Interviewer: What is the target, and where does the binder sit on it?

Designer: It is an IraD/Gp25-like domain-containing protein from Pedobacter. The site consists mostly of strands and loops, with both hydrophobic and acidic side chains. The binder is a helical miniprotein of 88 residues that meets it mainly through helix 4. All structures and changes in binding here are predictions, not measurements.

Interviewer: The target sequence is: MKLGENEAAKNLIGIITFNVTATQTVDGGVIPWVNTAKANEEILNLIDADEIVISEHEITVVIDYPLTSPTSFQLFSAIGFSRKLLLIEIREQFLSLAKAETLDVLAIDLVALDVYRTNSDKIEITLDIDV

The starting binder is: SDEEVFQEALKIIRDYLDGKISFEEFEKRLTKLYEENIDVMIEKSRELLRMLKETETEDEEEKEKLSSARKVIMYNARRFLFKKAQNQ

Computed backbone of the complex, before any changes:
Amino acid sequence: MKLGENEAAKNLIGIITFNVTATQTVDGGVIPWVNTAKANEEILNLIDADEIVISEHEITVVIDYPLTSPTSFQLFSAIGFSRKLLLIEIREQFLSLAKAETLDVLAIDLVALDVYRTNSDKIEITLDIDV
Amino acid sequence: SDEEVFQEALKIIRDYLDGKISFEEFEKRLTKLYEENIDVMIEKSRELLRMLKETETEDEEEKEKLSSARKVIMYNARRFLFKKAQNQ
């Protein structure tokens, strides 16, 4: 968690979370994160998966931590972005980048996406990662 | 007081690590503490995360609980920081 970024909140316009219904006997309830590598059941149990959480049709995803070679990429959707679409697309790109850096992707959890509006009136997303 | 709130957070975390409360109850209690004490809990979140990250253990179950506790703190700290910013 990047709690030391006091000035980042000036352009912050949203937070996207990932809540997964627990299907295990481990107390039930809701898990408020997703693993970047473990896939199928987490996506199937994602709460509000089809909710459009970004209405813009083009966004930039910026991945810095925990990569040593920060990168960005664009996503396009004619209907905006659902929680599920964001998770699928971001995870696909992140896994490729993390494997190229030999990171242990099974140990990396995504807690939230921070949504920013840039000075150019564009949408930029960053990842809140626990390693 | 701020210190009393912080000590309550530590107690909730300790109870979870010790198996005295379930993950669901841990999440509920910690969320409530954030909800009722937004400013102090946001301020103390970095210290809580540091303490959990620095806790060494060879017990795999405890490692899992430490990781889960960190993520619940991250989740709440981010949620309530954003909520506070919207209410300014």

Each variant is compared with the parent, meaning the best design so far. What does A85L do, in the binder's helix 4?

Designer: Predicted binding is improved, and the replacement is carried forward. Neither alanine nor leucine keeps a consistent contact with the target, so the contacts don't explain the gain.

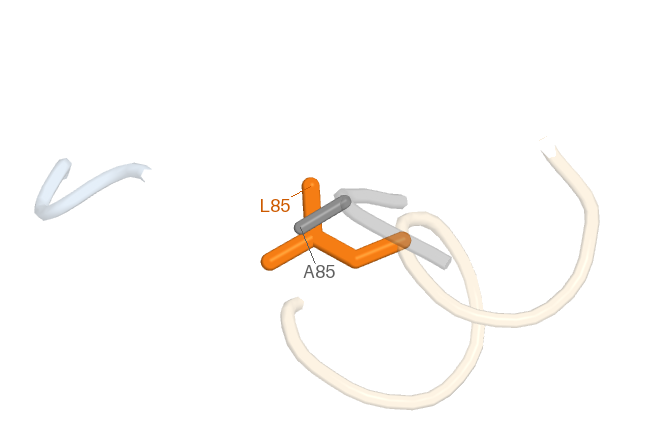
A85L, with no target residue near enough to draw; close-ups show the old side chain in gray, the new in orange and target residues in blue. Dashes in these pictures mark polar contacts in a single prediction; some don't hold up in repeat predictions, and the text doesn't count them.

Interviewer: What about K71R, in the same helix?

Designer: It is a large predicted loss. The parent's lysine lies against target W33 and V111 and forms salt bridges with target D109 and D130. With arginine, the model cannot place the binder reliably. The charge is the same, so the bulkier end group may be a poor fit.

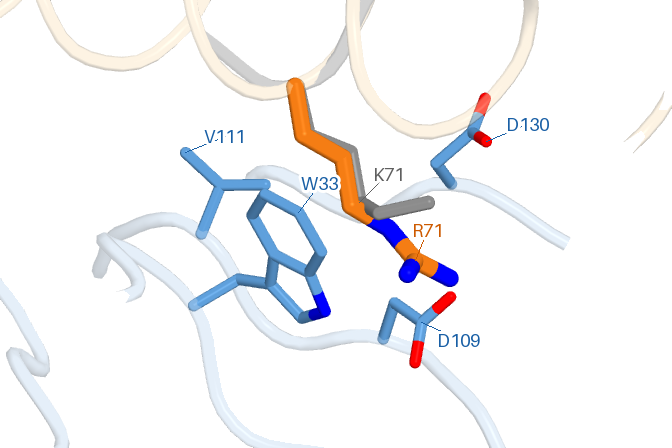
K71R laid onto the parent's pose, with target W33, D109, V111 and D130.

Interviewer: How does R46E fare, in helix 3?

Designer: It outperforms the parent in silico and takes its place. Neither side chain holds a steady target contact in this comparison, which leaves the benefit of reversing the charge unexplained.

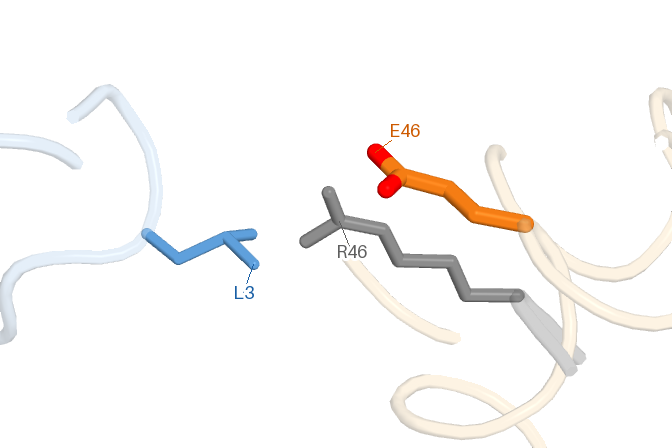
R46E beside target L3.

Interviewer: And R70K, in helix 4?

Designer: Predicted binding is sharply reduced. Arginine forms a salt bridge with target D130, which lysine hardly reaches. The binder also shifts, and its M74 and R78 lose their packing against target D128. Arginine's extra length probably matters here.

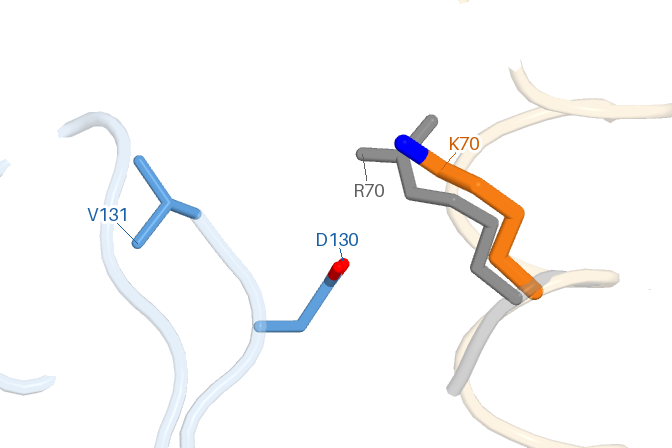
R70K with target D130 and V131.

Interviewer: What happens with L85K?

Designer: By the model, that variant is far less likely to bind. Leucine only grazes target L12, yet with lysine no dependable binding arrangement emerges. A charge may be unwelcome beside that hydrophobic residue, though so light a contact is thin evidence.

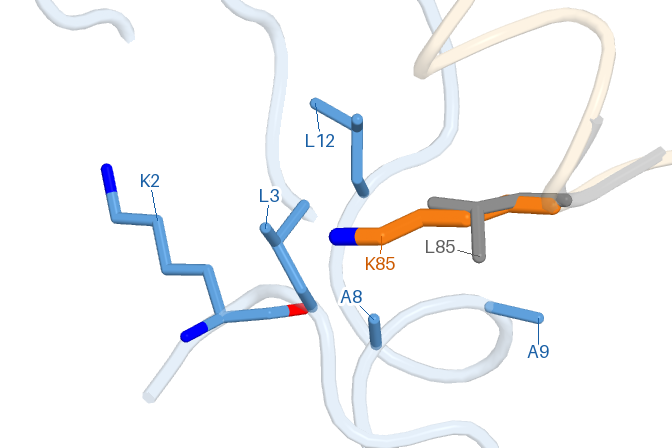
L85K laid onto the parent's pose, with target K2, L3, A8, A9 and L12.

Interviewer: What does Y75P do, midway along helix 4?

Designer: It is predicted to diminish binding greatly. Tyrosine rests on target T17 and P32, whereas the proline variant has no convincing placement. Proline removes the aromatic ring and lacks the backbone hydrogen bond donor a helix needs, so it may also distort the main binding helix.

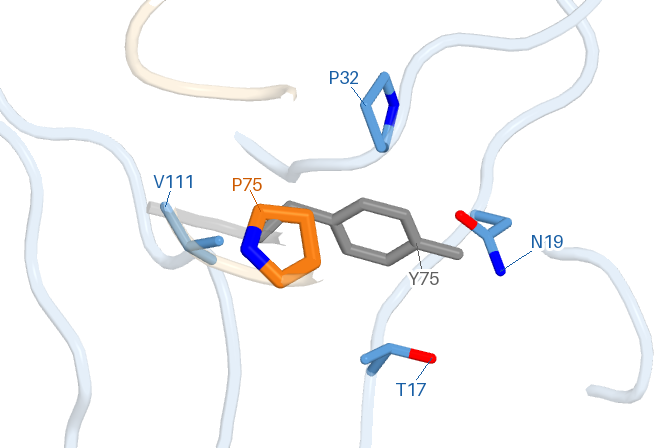
Y75P with target T17, N19, P32 and V111.

Interviewer: And R78D, a turn further along?

Designer: The predicted loss is large. Arginine makes salt bridges with target D114 and D128. Aspartate puts a negative charge near those same acids, presumably turning attraction into repulsion.

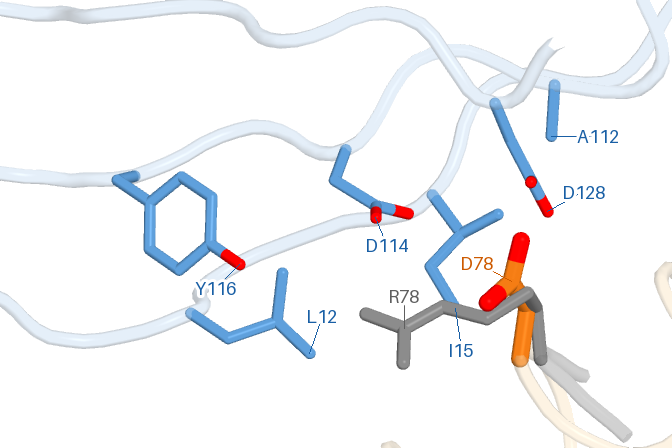
R78D among target residues including D114, Y116 and D128.

Interviewer: How does F82M compare, toward the end of that helix?

Designer: It underperforms badly in silico. Phenylalanine covers target L12, I13, G14 and I15. Methionine retains only G14 and I15, and the binder shifts position. A flexible hydrophobic chain seems a poor substitute for a broad, flat ring on this stretch.

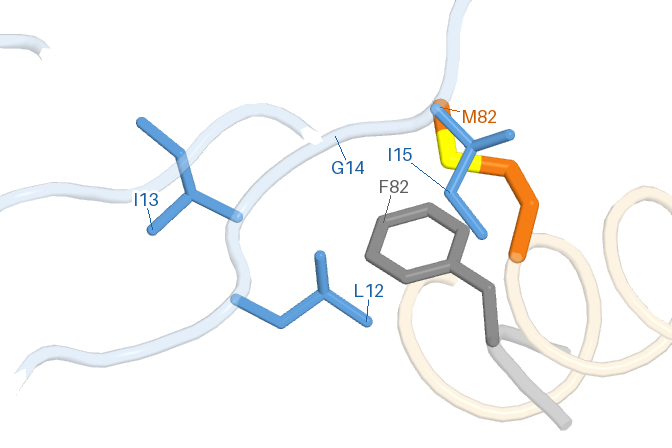
F82M with target L12, I13, G14 and I15.

Interviewer: What about Y75R?

Designer: Predicted binding is reduced. Arginine still lies against target T17 and P32, and adds hydrogen bonds to target N19 and the backbone of P32, while binder M74 loses its contact with target D130. The new bonds may not repay the cost of partly burying a charge where a ring sits in the parent.

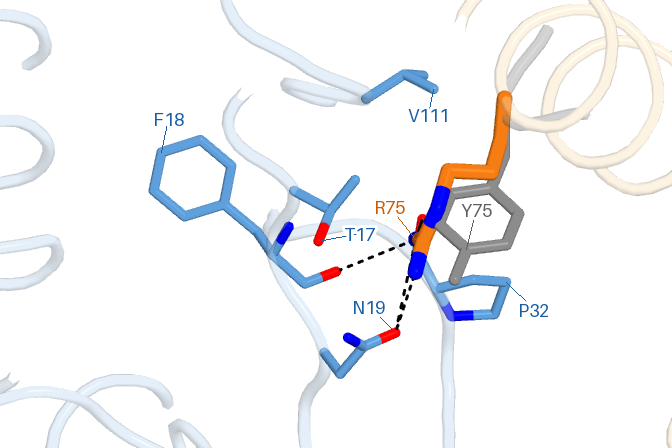
Y75R with target T17, F18, N19, P32 and V111.

Interviewer: And F82Y?

Designer: That variant is less likely to bind, by the model. Tyrosine keeps the packing on target I13 through I15 and adds a hydrogen bond to the backbone of I13, but loses target L12. Accommodating the hydroxyl may cost the ring some of its hydrophobic fit.

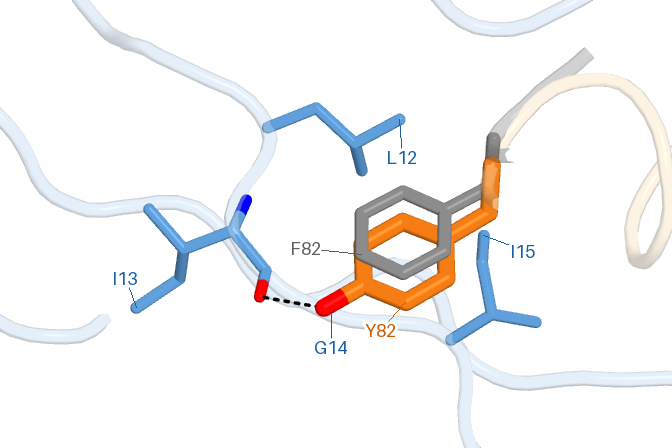
F82Y alongside target L12 through I15.

Interviewer: Over in helix 2, what does E27F do?

Designer: It is predicted to boost binding, and joins A85L and R46E in the parent. Glutamate only brushes target V30 and P32, while phenylalanine settles against P32. Binder R79 also gains a contact with target T17, and binder M74 loses one with target D130. Better packing on the proline could explain the gain, as could removing a negative charge.

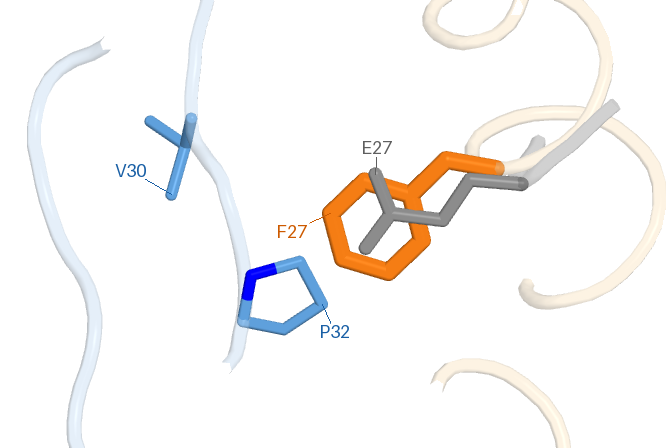
E27F with target V30 and P32.

Interviewer: What comes of I42L, in helix 3?

Designer: Predicted binding is essentially unchanged, so the parent keeps isoleucine. Neither residue engages the target consistently, and the two are alike in size and hydrophobicity.

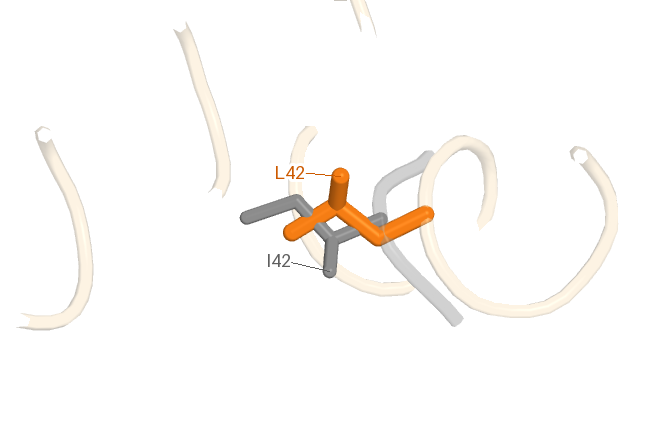
I42L, with no target residue close enough to draw.

Interviewer: And F27K?

Designer: It performs about as well as the parent in silico, and phenylalanine stays. Lysine also rests on target P32 and adds a hydrogen bond to the backbone of target V30, while binder S67 loses its hydrogen bond to target D130. A ring therefore seems unnecessary here, perhaps because lysine's hydrocarbon stem offers similar packing.

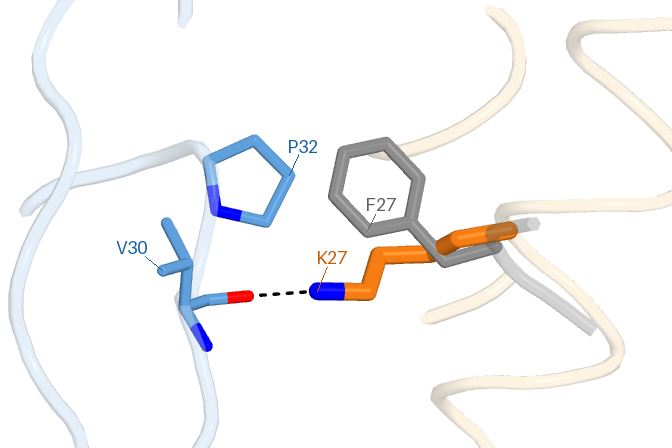
F27K beside target V30 and P32.

Interviewer: How about E62I, early in helix 4?

Designer: There is no appreciable predicted gain or loss, and it is not carried forward. Neither glutamate nor isoleucine makes lasting contact with the target, which may be why such different chemistry is tolerated.

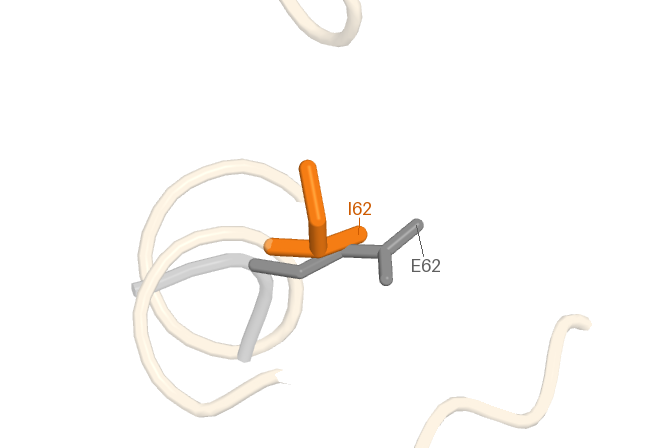
E62I, with no target residue within drawing range.

Interviewer: What does S45V do, in helix 3?

Designer: Predicted binding is greatly reduced. Serine just skims target L3, and with valine the binder's placement becomes uncertain. A branched side chain might crowd its neighbours or suit the helix less well, but the contacts don't settle the cause.

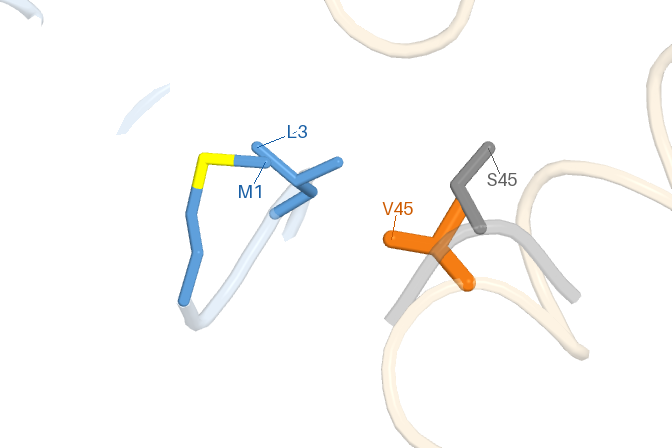
S45V with target M1 and L3.

Interviewer: And F82T?

Designer: It underperforms the parent in silico. The ring's packing across target L12 through I15 dwindles to a faint touch on I15. Binder S68 loses target W33, and binder R79 loses target T17. However, binder Y75, R78 and L81 gain contacts with target N19, A112 and I15, respectively. That compensation may be why the predicted loss is milder than with methionine, although the parents differ.

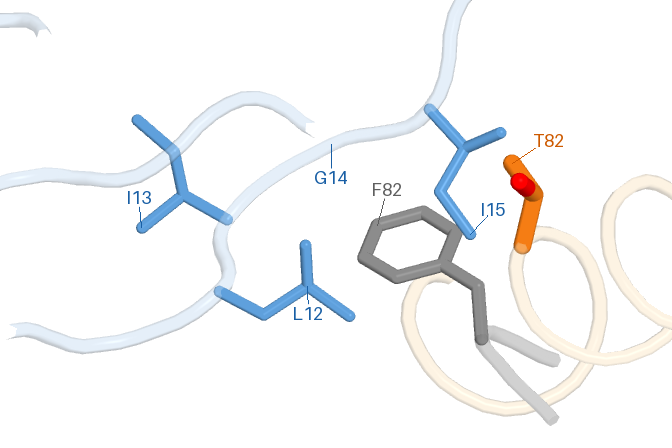
F82T next to target L12, I13, G14 and I15.

Interviewer: What happens with K71M?

Designer: It brings a large predicted loss. Methionine keeps lysine's packing against target W33, D109, V111 and D130, but cannot form the salt bridges, and binder R79 loses its contact with target T17. Taken with K71R, this suggests that the position needs both lysine's charge and its slender shape.

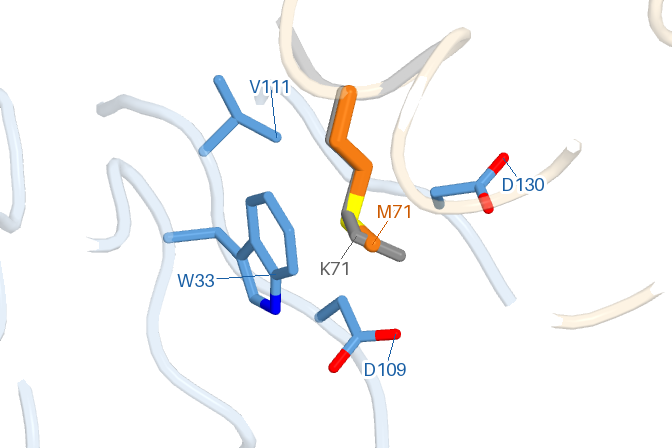
K71M with target W33, D109, V111 and D130.

Interviewer: Which design ranks highest overall?

Designer: The one carrying A85L, R46E and E27F. It far outperforms the starting binder in silico, and its interface is predicted with confidence. In this complex, binder E46 lies against target L3 and hydrogen bonds to its backbone, a possible reason for that replacement's benefit, although the contact is not steady in the earlier comparison.

Its sequence is: SDEEVFQEALKIIRDYLDGKISFEEFFKRLTKLYEENIDVMIEKSEELLRMLKETETEDEEEKEKLSSARKVIMYNARRFLFKKLQNQ

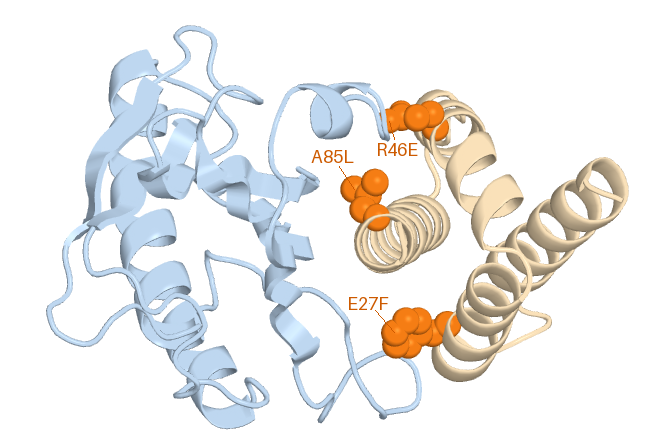
The whole final complex, with the target in pale blue, the binder in pale orange and side chains that differ from the start as orange spheres.

Interviewer: So what does this target want from a binder?

Designer: The predictions favor a helix that presents positive side chains of the right shape to the target's acidic patch. On the binder, that means R70 reaching target D130, K71 bridging target D109 and D130, and R78 pairing with target D114 and D128. Lysine and arginine are not interchangeable at 70 or 71.

They also favor aromatic packing around those charges, with binder Y75 on target T17 and P32, and binder F82 across target L12 through I15. At binder position 27, either phenylalanine or lysine can cover target P32. Binder F23 lies on target I31, P32 and W33, though no variant tests it. At the margins of the interface, the binder fares better in silico with leucine at 85, glutamate at 46 and serine at 45, while positions 42 and 62 tolerate the replacements tried.

The predictions argue against an acid at binder position 78, a neutral side chain at 71, proline within the binding helix, lysine at 85 and valine at 45. They also disfavor giving up the ring at 82, or trading the aromatic fit at 75 or 82 for extra hydrogen bonds.